# Designing a minibinder for a tail assembly chaperone

The target is a tail assembly chaperone from unclassified Candidatus Kentron.

Target sequence: MGFILSDKDKIVKRTVVVNVPVDGDATVRQEFTASFRVLPDDQLEELMDRGEEAFLKGILVGWEGIDDDDGNPVSPSPEAITRMSGIIYVRTAIYRAYWQMMAGDDPMQEAIVKNSPPPLKKWQEKRRDRKGKTK

Starting binder: SEETEKLLKFLKKQLRIIRFMIRDSEKEYEKALEEDDEALEEFIEEELEELKEMESALEERIKEVREAQ

Backbone model:
């Protein structure tokens, strides 16, 4: 099949891995499938300038595998995206999945991945004294 | 070269996304500290550490590509 130039948005499905924080210095790994809109660079930059809610609404067309507390599927909607945009560990997971999708379309993606070491330590002493926090 | 310019553009795009994520996490970190949400503080600290390492790696890679021009 030859190349097809289309005026329609390109939609790509990607697994989003969410690391949900829980008590005891731990996270629980969860996953869902996002349908992302592949945006031109100028549109993506414009959305990033407007903030996290605008960015998510611009890139996220839909999803599968998100349930509420009762186990019922949460349908894709602007209201659900707004709610998700208020949760940092959900936003971060979506950003990372989108970032990885875009990096995978470039021949130099390996160089970036190799320069992104995994987290080494969690709460290193000196920094986490958090002298500014009082209970 | 045309390939070098494409690589620089790609790297700068990746850096912009990483910096967006850093700023977002820094804002939320301040909120977590004010609310004394230790689990969230620790999550965000880990994310920021990783993101800042990625930022540094991208910055260094861009410098290397520019100097090879």
């Amino acid at each position: 099949m030859g190349f097809i130039l289309s005026d329609k948005d390109k939609i790509v499905k990607r697994t989003v891995v969410v690391n949900v924080p829980v008590d005891g210095d731990a996270t629980v790994r969860q996953e869902f499938t996002a349908s992302f809109r592949v945006l031109p660079d100028d549109q993506l930059e414009e959305l990033m300038d407007r903030g996290e809610e605008a960015f998510l609404k611009g890139i996220l067309v839909g999803w599968e595998g998100i349930d509420d507390d009762d186990g019922n599927p949460v349908s894709p909607s602007p209201e659900a995206i707004t709610r998700m945009s208020g949760i940092i560990y959900v936003r971060t997971a979506i950003y990372r999945a989108y970032w990885q999708m875009m990096a995978g379309d470039d021949p130099m993606q390996e160089a970036i991945v190799k320069n992104s070491p995994p987290p080494l330590k969690k709460w290193q002493e000196k920094r986490r004294d958090r002298k500014g926090k009082t209970k | 070269s045309e390939e070098t310019e494409k690589l620089l553009k790609f790297l700068k795009k990746q850096l912009r996304i990483i910096r967006f994520m850093i700023r977002d996490s820094e804002k939320e970190y301040e909120k977590a500290l004010e609310e004394d949400d230790e689990a969230l503080e620790e999550f965000i600290e880990e994310e920021l550490e990783e993101l800042k390492e990625m930022e540094s790696a991208l910055e260094e890679r861009i410098k290397e590509v520019r100097e090879a021009q």

All structures and effects of sequence changes described here are computed predictions, not measurements.

## The first helix and its surroundings

The template, meaning the best design so far, is initially the starting binder. Its Ile17 rests against target Leu44, Met48 and Trp99, Glu45 meets target Arg127, and Leu51 grazes target Arg96. Is the I17K/E45Q/L51A variant predicted to bind more tightly?

Result: No, far less tightly, and it cannot be placed reliably on the target. Putting a charged lysine in a hydrophobic patch is a plausible cause.

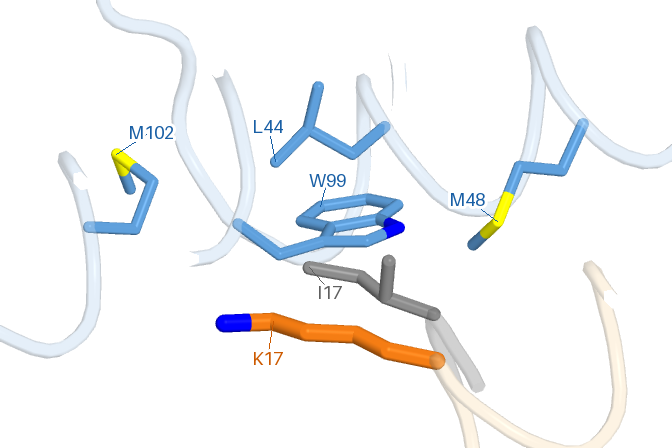
I17K near target Leu44, Met48 and Trp99, with the old side chain gray, the new one orange and target residues blue. Each close-up shows one of several predicted models, with close polar atoms joined by dashes; the discussion ignores those that don't recur across predictions.

Q14D/R16I/E35W/E53Y replaces Gln14, hydrogen-bonded to target Trp99; Arg16, paired with target Asp49; Glu35, without a steady partner; and Glu53, against target Pro117. Does predicted binding improve?

Result: No, it declines. The binder shifts, with Ile16 meeting target Glu45 and Met48, and Tyr53 meeting target Ser116 and Pro117. Asp14 loses the hydrogen bond and may be repelled by nearby target Asp106.

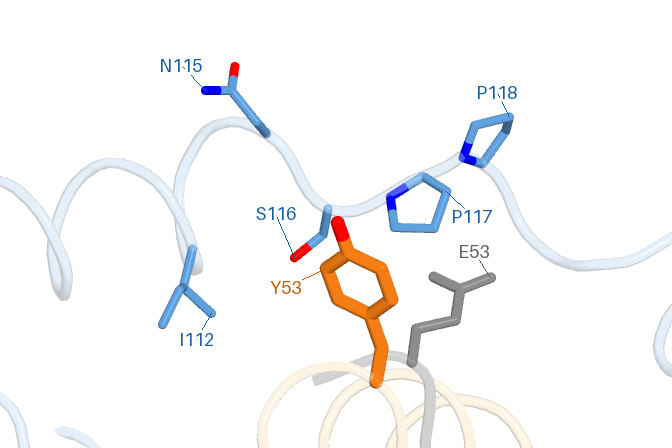
E53Y with target Ser116 and Pro117.

Q14N/R16Q/E41H alters binder Gln14 and Arg16 again, plus Glu41, which forms a salt bridge with target Arg130. Where is it predicted to land relative to the template?

Result: Below it. The binder moves, although Asn14 still bonds to target Trp99. Gln16 and His41 give up their salt bridges, which may explain the decline.

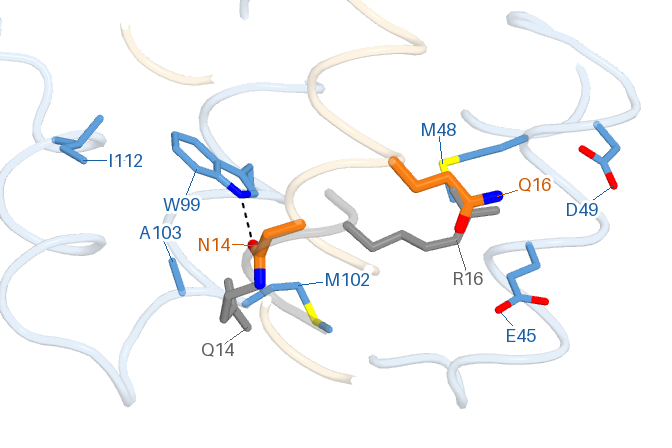
Q14N/R16Q with target Met48, Asp49 and Trp99.

Binder Phe20 lies against target Met48, Phe55 and Tyr95, Met21 against target Tyr95 and Arg96, and Leu58 against target Ile112; Glu38 has no steady partner. With F20H/M21H/E38A/L58P, does predicted binding go down?

Result: Yes, it drops sharply, leaving no dependable bound structure. Polar histidines probably suit this hydrophobic surface poorly, and proline may disrupt the second helix.

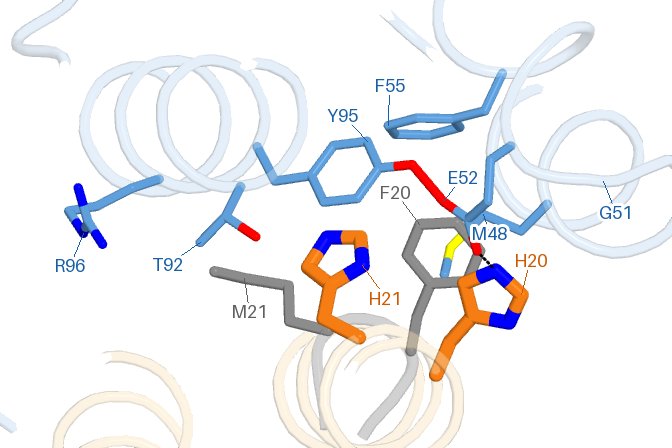
F20H/M21H with target Met48, Phe55 and Tyr95.

L7I/K9H/S25T changes faint contacts: Leu7 with target Met108, Lys9 with target Asp41, and Ser25 with target Ile88 and Thr92. Does it sacrifice predicted binding strength?

Result: Yes, strength is sacrificed. Ile7 reaches target Ile112, but the binder shifts and its Leu40 leaves target Ile88. Even peripheral residues may help position the helices.

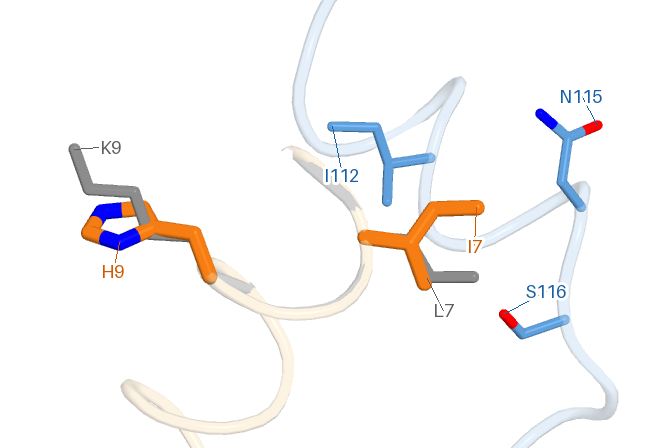
L7I/K9H near target Ile112, with the old binder laid onto the new pose.

Q14Y/R16F/A57Q replaces the partners of target Trp99 and Asp49, binder Gln14 and Arg16, along with the unengaged Ala57. Is it predicted to bind more strongly?

Result: No, it appears to bind more weakly. In a shifted pose, Tyr14 touches target Trp99, Phe16 target Met48, and Gln57 target Pro117. This packing apparently cannot make up for the lost hydrogen bond and salt bridge.

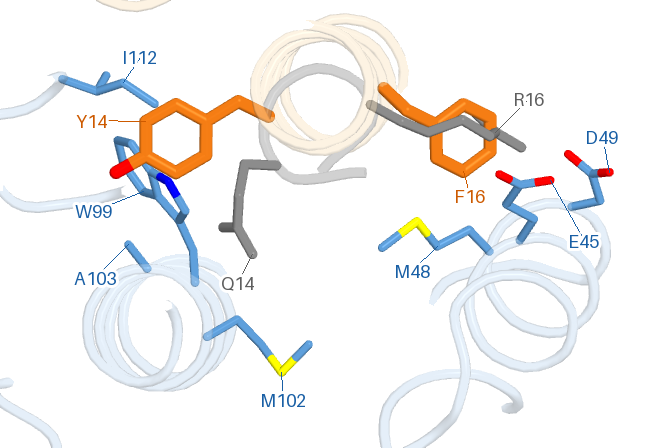
Q14Y/R16F with target Met48, Asp49 and Trp99.

## Around target Arg91, Tyr95 and Arg96

Binder Glu28 pairs with target Arg91 and Glu50 with target Arg96, while binder Asp36 and Glu49 lack steady contacts. Is E28D/D36G/E49K/E50Q expected to bind more tightly than the template?

Result: No, less tightly. Asp28 keeps its salt bridge, but neutral Gln50 cannot. That loss may contribute, as may glycine's flexibility in the loop.

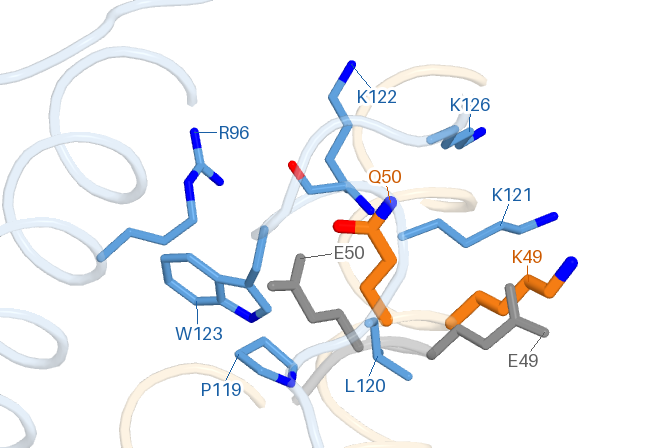
E49K/E50Q with target Arg96, Trp123 and Lys126.

F10Y/L11V/R16E/D24Y replaces Phe10, against target Ala103; the unengaged Leu11; Arg16, paired with target Asp49; and Asp24, bonded to target Arg91 and Tyr95. Does modelled binding improve?

Result: No, it declines steeply, and the binder's placement becomes uncertain. Tyr24 may be too bulky for its site, and Glu16 may repel target Asp49.

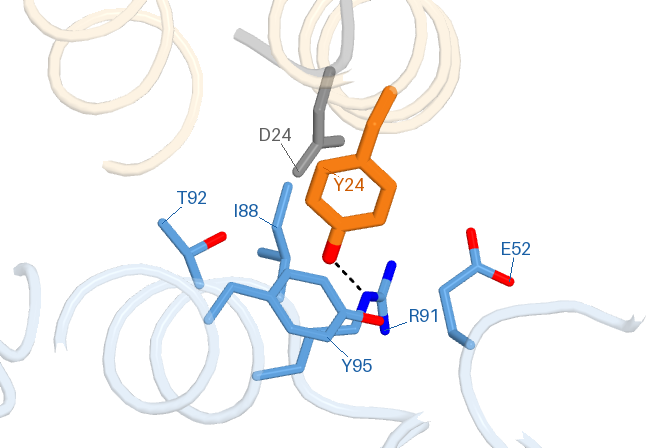
D24Y with target Glu52, Arg91 and Tyr95.

F10M/K13A/D24S/E28D revisits Phe10 and Glu28, removes Lys13's salt bridge to target Asp41, and replaces Asp24, which also lies near the like-charged target Glu52. Where does it land in the predictions?

Result: Above the template, which it replaces. The binder shifts, Ser24 hydrogen-bonds to target Glu52, Asp28 retains target Arg91, and Gln14 now bonds to target Trp99 through the backbone. Trading repulsion for a hydrogen bond plausibly helps, though no substitution is tested alone.

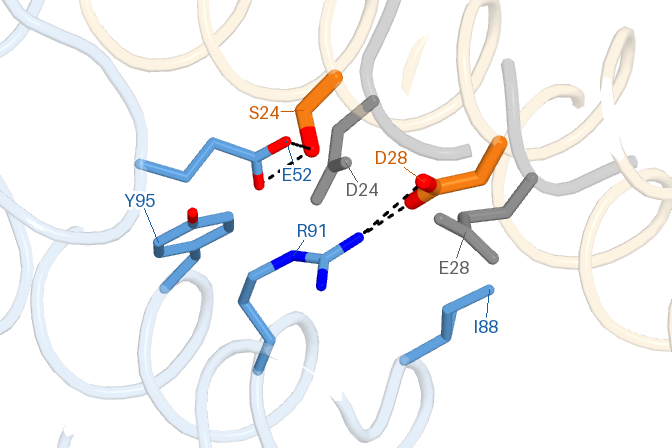
D24S/E28D with target Glu52, Ile88 and Arg91.

Binder Ile17 now touches target Met48 and Trp99, Met21 target Tyr95 and Arg96, Leu40 target Ile88, and Ala57 target Ile112. With I17T/M21I/L40H/A57M, does predicted binding go down?

Result: Yes, it drops. Most contacts persist, though Ile21 no longer reaches target Arg96. The more polar Thr17 and His40 may be poorer matches for their hydrophobic partners.

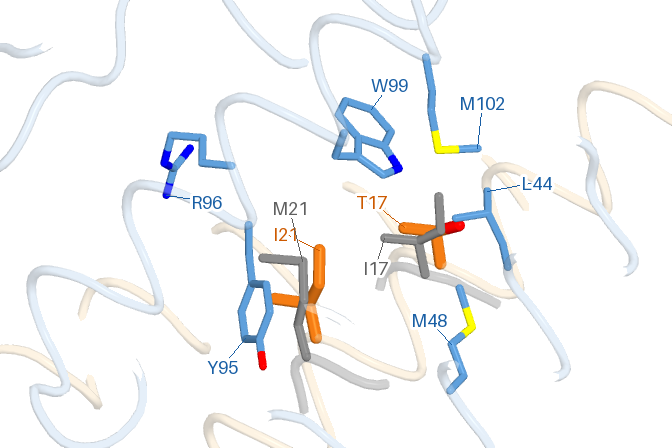
I17T/M21I with target Met48, Tyr95 and Trp99.

## The second helix and its neighbors

Binder Ile18 contacts target Trp99, Glu42 pairs with target Arg127, Glu45 bonds to target Trp123, and Glu49 touches target Lys122. Does I18W/E42I/E45D/E49Q sacrifice computed binding strength?

Result: Yes, a great deal, despite new salt bridges from Asp45 to target Lys126 and Arg130. Ile42 loses its bridge, and target Trp99 loses contact with binder Gln14 and Ile17, suggesting that bulky Trp18 crowds them out.

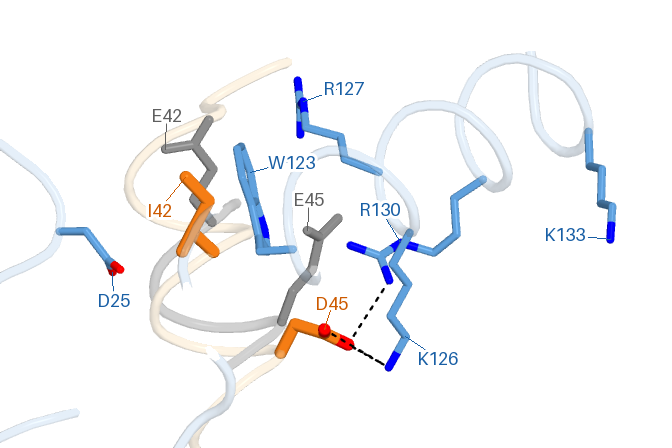
E42I/E45D with target Trp123, Lys126, Arg127 and Arg130.

Binder Asp28 and Glu47 pair with target Arg91 and Arg96 respectively, while Phe43 lies against target Pro21 and Tyr89. Is D28Q/F43D/E47Q predicted to bind more strongly?

Result: No, it appears to bind far more weakly, and no reliable complex emerges. Removing both charges and an aromatic contact together probably strips away too much support.

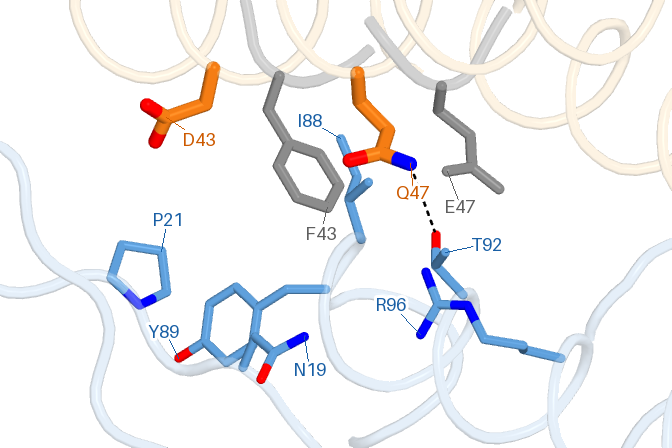
F43D/E47Q with target Pro21, Tyr89 and Arg96.

## Target Phe55, Trp99 and the surrounding rim

I17L/L58T/A68L alters Ile17, against target Met48 and Trp99; Leu58, which brushes target Trp99 and Gln109; and the unengaged Ala68. Is it predicted to bind more tightly?

Result: Yes, more tightly, and it becomes the template. Leu17 reaches target Phe55, Tyr98 and Trp99, Gln14 bonds to the backbone of target Met102, and Leu11 meets target Gln109. Leucine branches farther from the backbone than isoleucine and may fit these rings better, although its effect is not isolated.

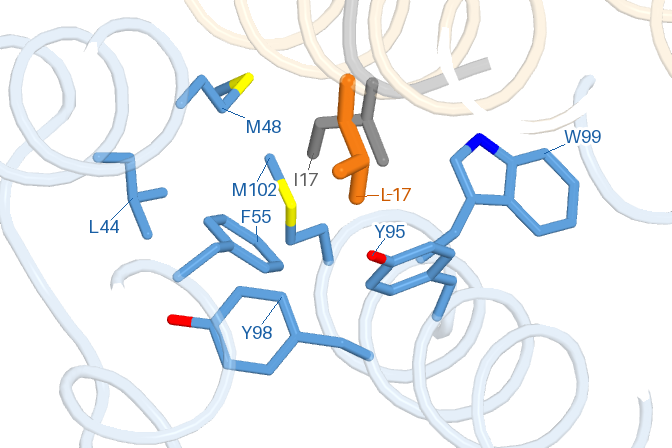
I17L with target Phe55, Tyr98 and Trp99.

Binder Glu38 and Glu50 pair with target Arg130 and Arg96 respectively, Glu46 touches target Lys122 and Trp123, and Ala57 meets target Ile112. Does E38V/E46Q/E50W/A57V improve predicted binding?

Result: No, binding is on a par, and the template stays. Both salt bridges disappear, but Trp50 lies against target Arg96, perhaps compensating.

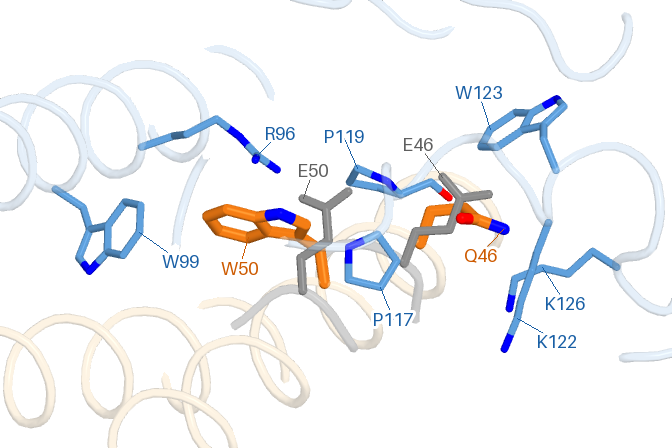
E46Q/E50W with target Arg96 and Trp123.

L11E/R16Y/F20I/F43D replaces Leu11, beside target Gln109; Arg16, now paired with target Asp41; Phe20, among target Met48, Phe55 and Tyr95; and Phe43, against target Tyr89. Where is it predicted to land?

Result: Far below the template, with no trustworthy placement. Losing both phenylalanines is a likely cause. Both variants containing F43D fare very poorly, though neither isolates it.

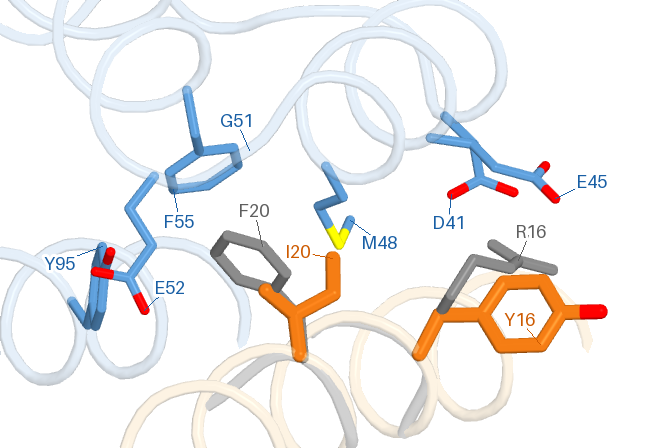
R16Y/F20I laid onto the earlier design's pose, with target Asp41, Met48 and Phe55.

Binder Ile18 touches target Trp99 and Phe20 occupies the site beside target Met48, while binder Glu49 and Glu55 make little or no contact. With I18L/F20W/E49K/E55R, does predicted binding go down?

Result: No, it rises greatly, making this the template. Leu18 retains target Trp99, and Lys49 and Arg55 have no steady partners. Trp20 keeps the aromatic packing and adds a hydrogen bond to the backbone of target Met48, a possible but unproven contributor.

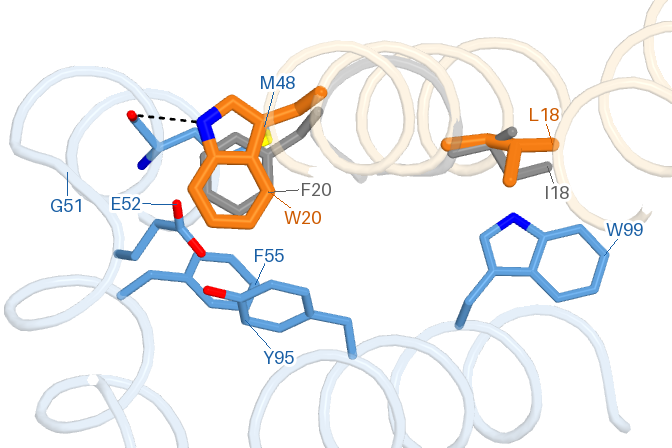
I18L/F20W with target Met48, Phe55, Tyr95 and Trp99.

K9S/E38A/E46Y/E47K changes the largely unengaged Lys9, Glu38 and Glu46, plus Glu47, which pairs with target Arg96. Does it sacrifice predicted strength?

Result: Yes, strength is lost. Tyr46 gains contacts along target Pro117 to Pro119 and with target Trp123, but Lys47 brings positive charge beside target Arg96, and Glu41 loses its bridge to target Lys133. The electrostatic costs probably outweigh the added packing.

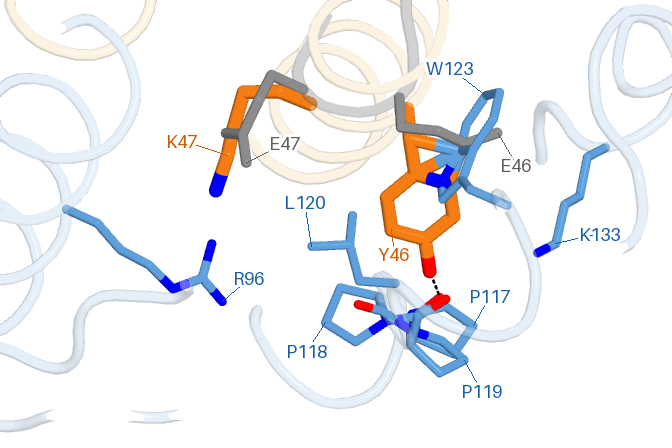
E46Y/E47K with target Arg96, Pro117 and Trp123.

Binder Ala13 skims target Asp41 and Met102, Leu17 and Leu18 meet target Trp99, and Trp20 bonds to target Met48. Is A13W/L17V/L18W/W20Y predicted to bind more strongly?

Result: No, it appears far weaker, without a credible bound arrangement. The new tryptophans may crowd the interface, while the shorter Val17 may leave a gap.

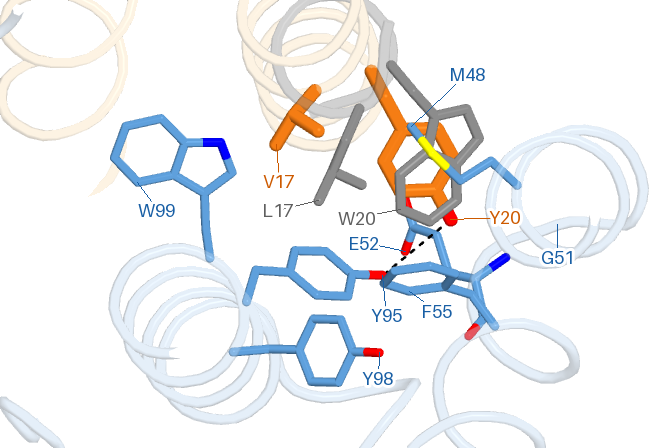
L17V/W20Y with target Met48, Phe55 and Trp99.

W20F/E42S/I44V/T58V replaces Trp20, bonded to target Met48; Glu42, near the like-charged target Asp25; and Ile44 and Thr58, which make little or no contact. Is it expected to bind more tightly?

Result: No, about as tightly, so the template stays. Phe20 fills the same site without the hydrogen bond, and Arg16 regains its bridge to target Asp41. Tryptophan's bond thus seems dispensable here, and the contacts do not fully explain the earlier large gain.

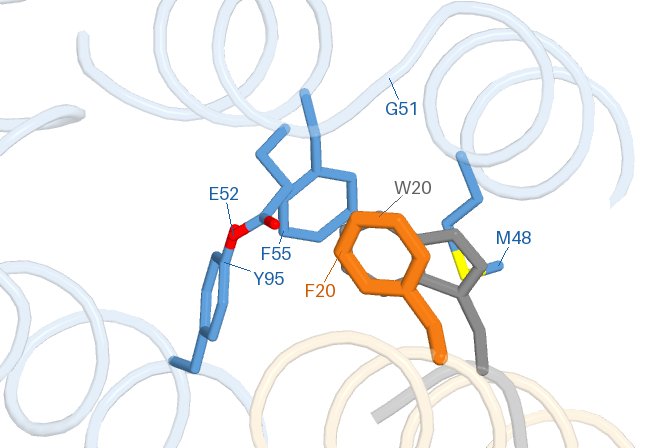
W20F with target Met48, Phe55 and Tyr95.

## The whole interface

The best design carries F10M/K13A/D24S/E28D, I17L/L58T/A68L and I18L/F20W/E49K/E55R, and is predicted to bind far better than the starting binder.

Final sequence: SEETEKLLKMLKAQLRLLRWMIRSSEKDYEKALEEDDEALEEFIEEELKELKEMRSATEERIKEVRELQ

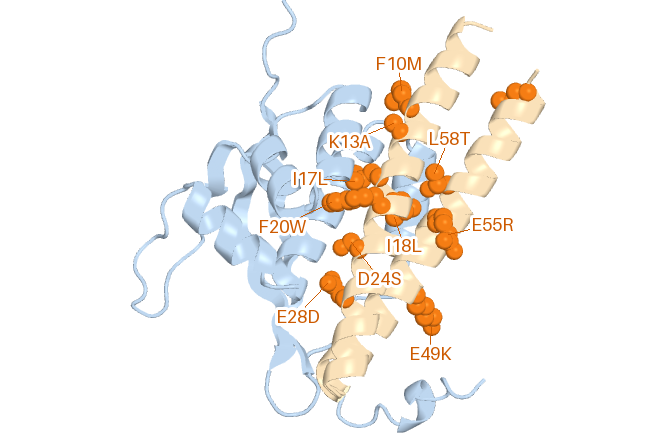
The final complex, with the target pale blue, the binder pale orange and side chains that differ from the start as orange spheres.

The predictions favor a hydrophobic face on the binder's first helix: leucines at 17 and 18 against target Trp99, tryptophan or phenylalanine at 20 among target Met48, Phe55 and Tyr95, and methionine at 21 against target Tyr95 and Trp99. On the second helix, Leu40 covers target Ile88 and Phe43 covers target Tyr89.

Around this core, they favor glutamine at 14 for hydrogen bonding, a small neutral serine at 24 beside target Glu52, and acidic residues at 28 and 47 facing target Arg91 and Arg96. Position 50 appears to accept glutamate or tryptophan.

They disfavor polar or charged residues on the hydrophobic face, tryptophan at 18, tyrosine at 24, lysine at 47 and proline within the second helix. Because every variant combines substitutions, these preferences remain inferences.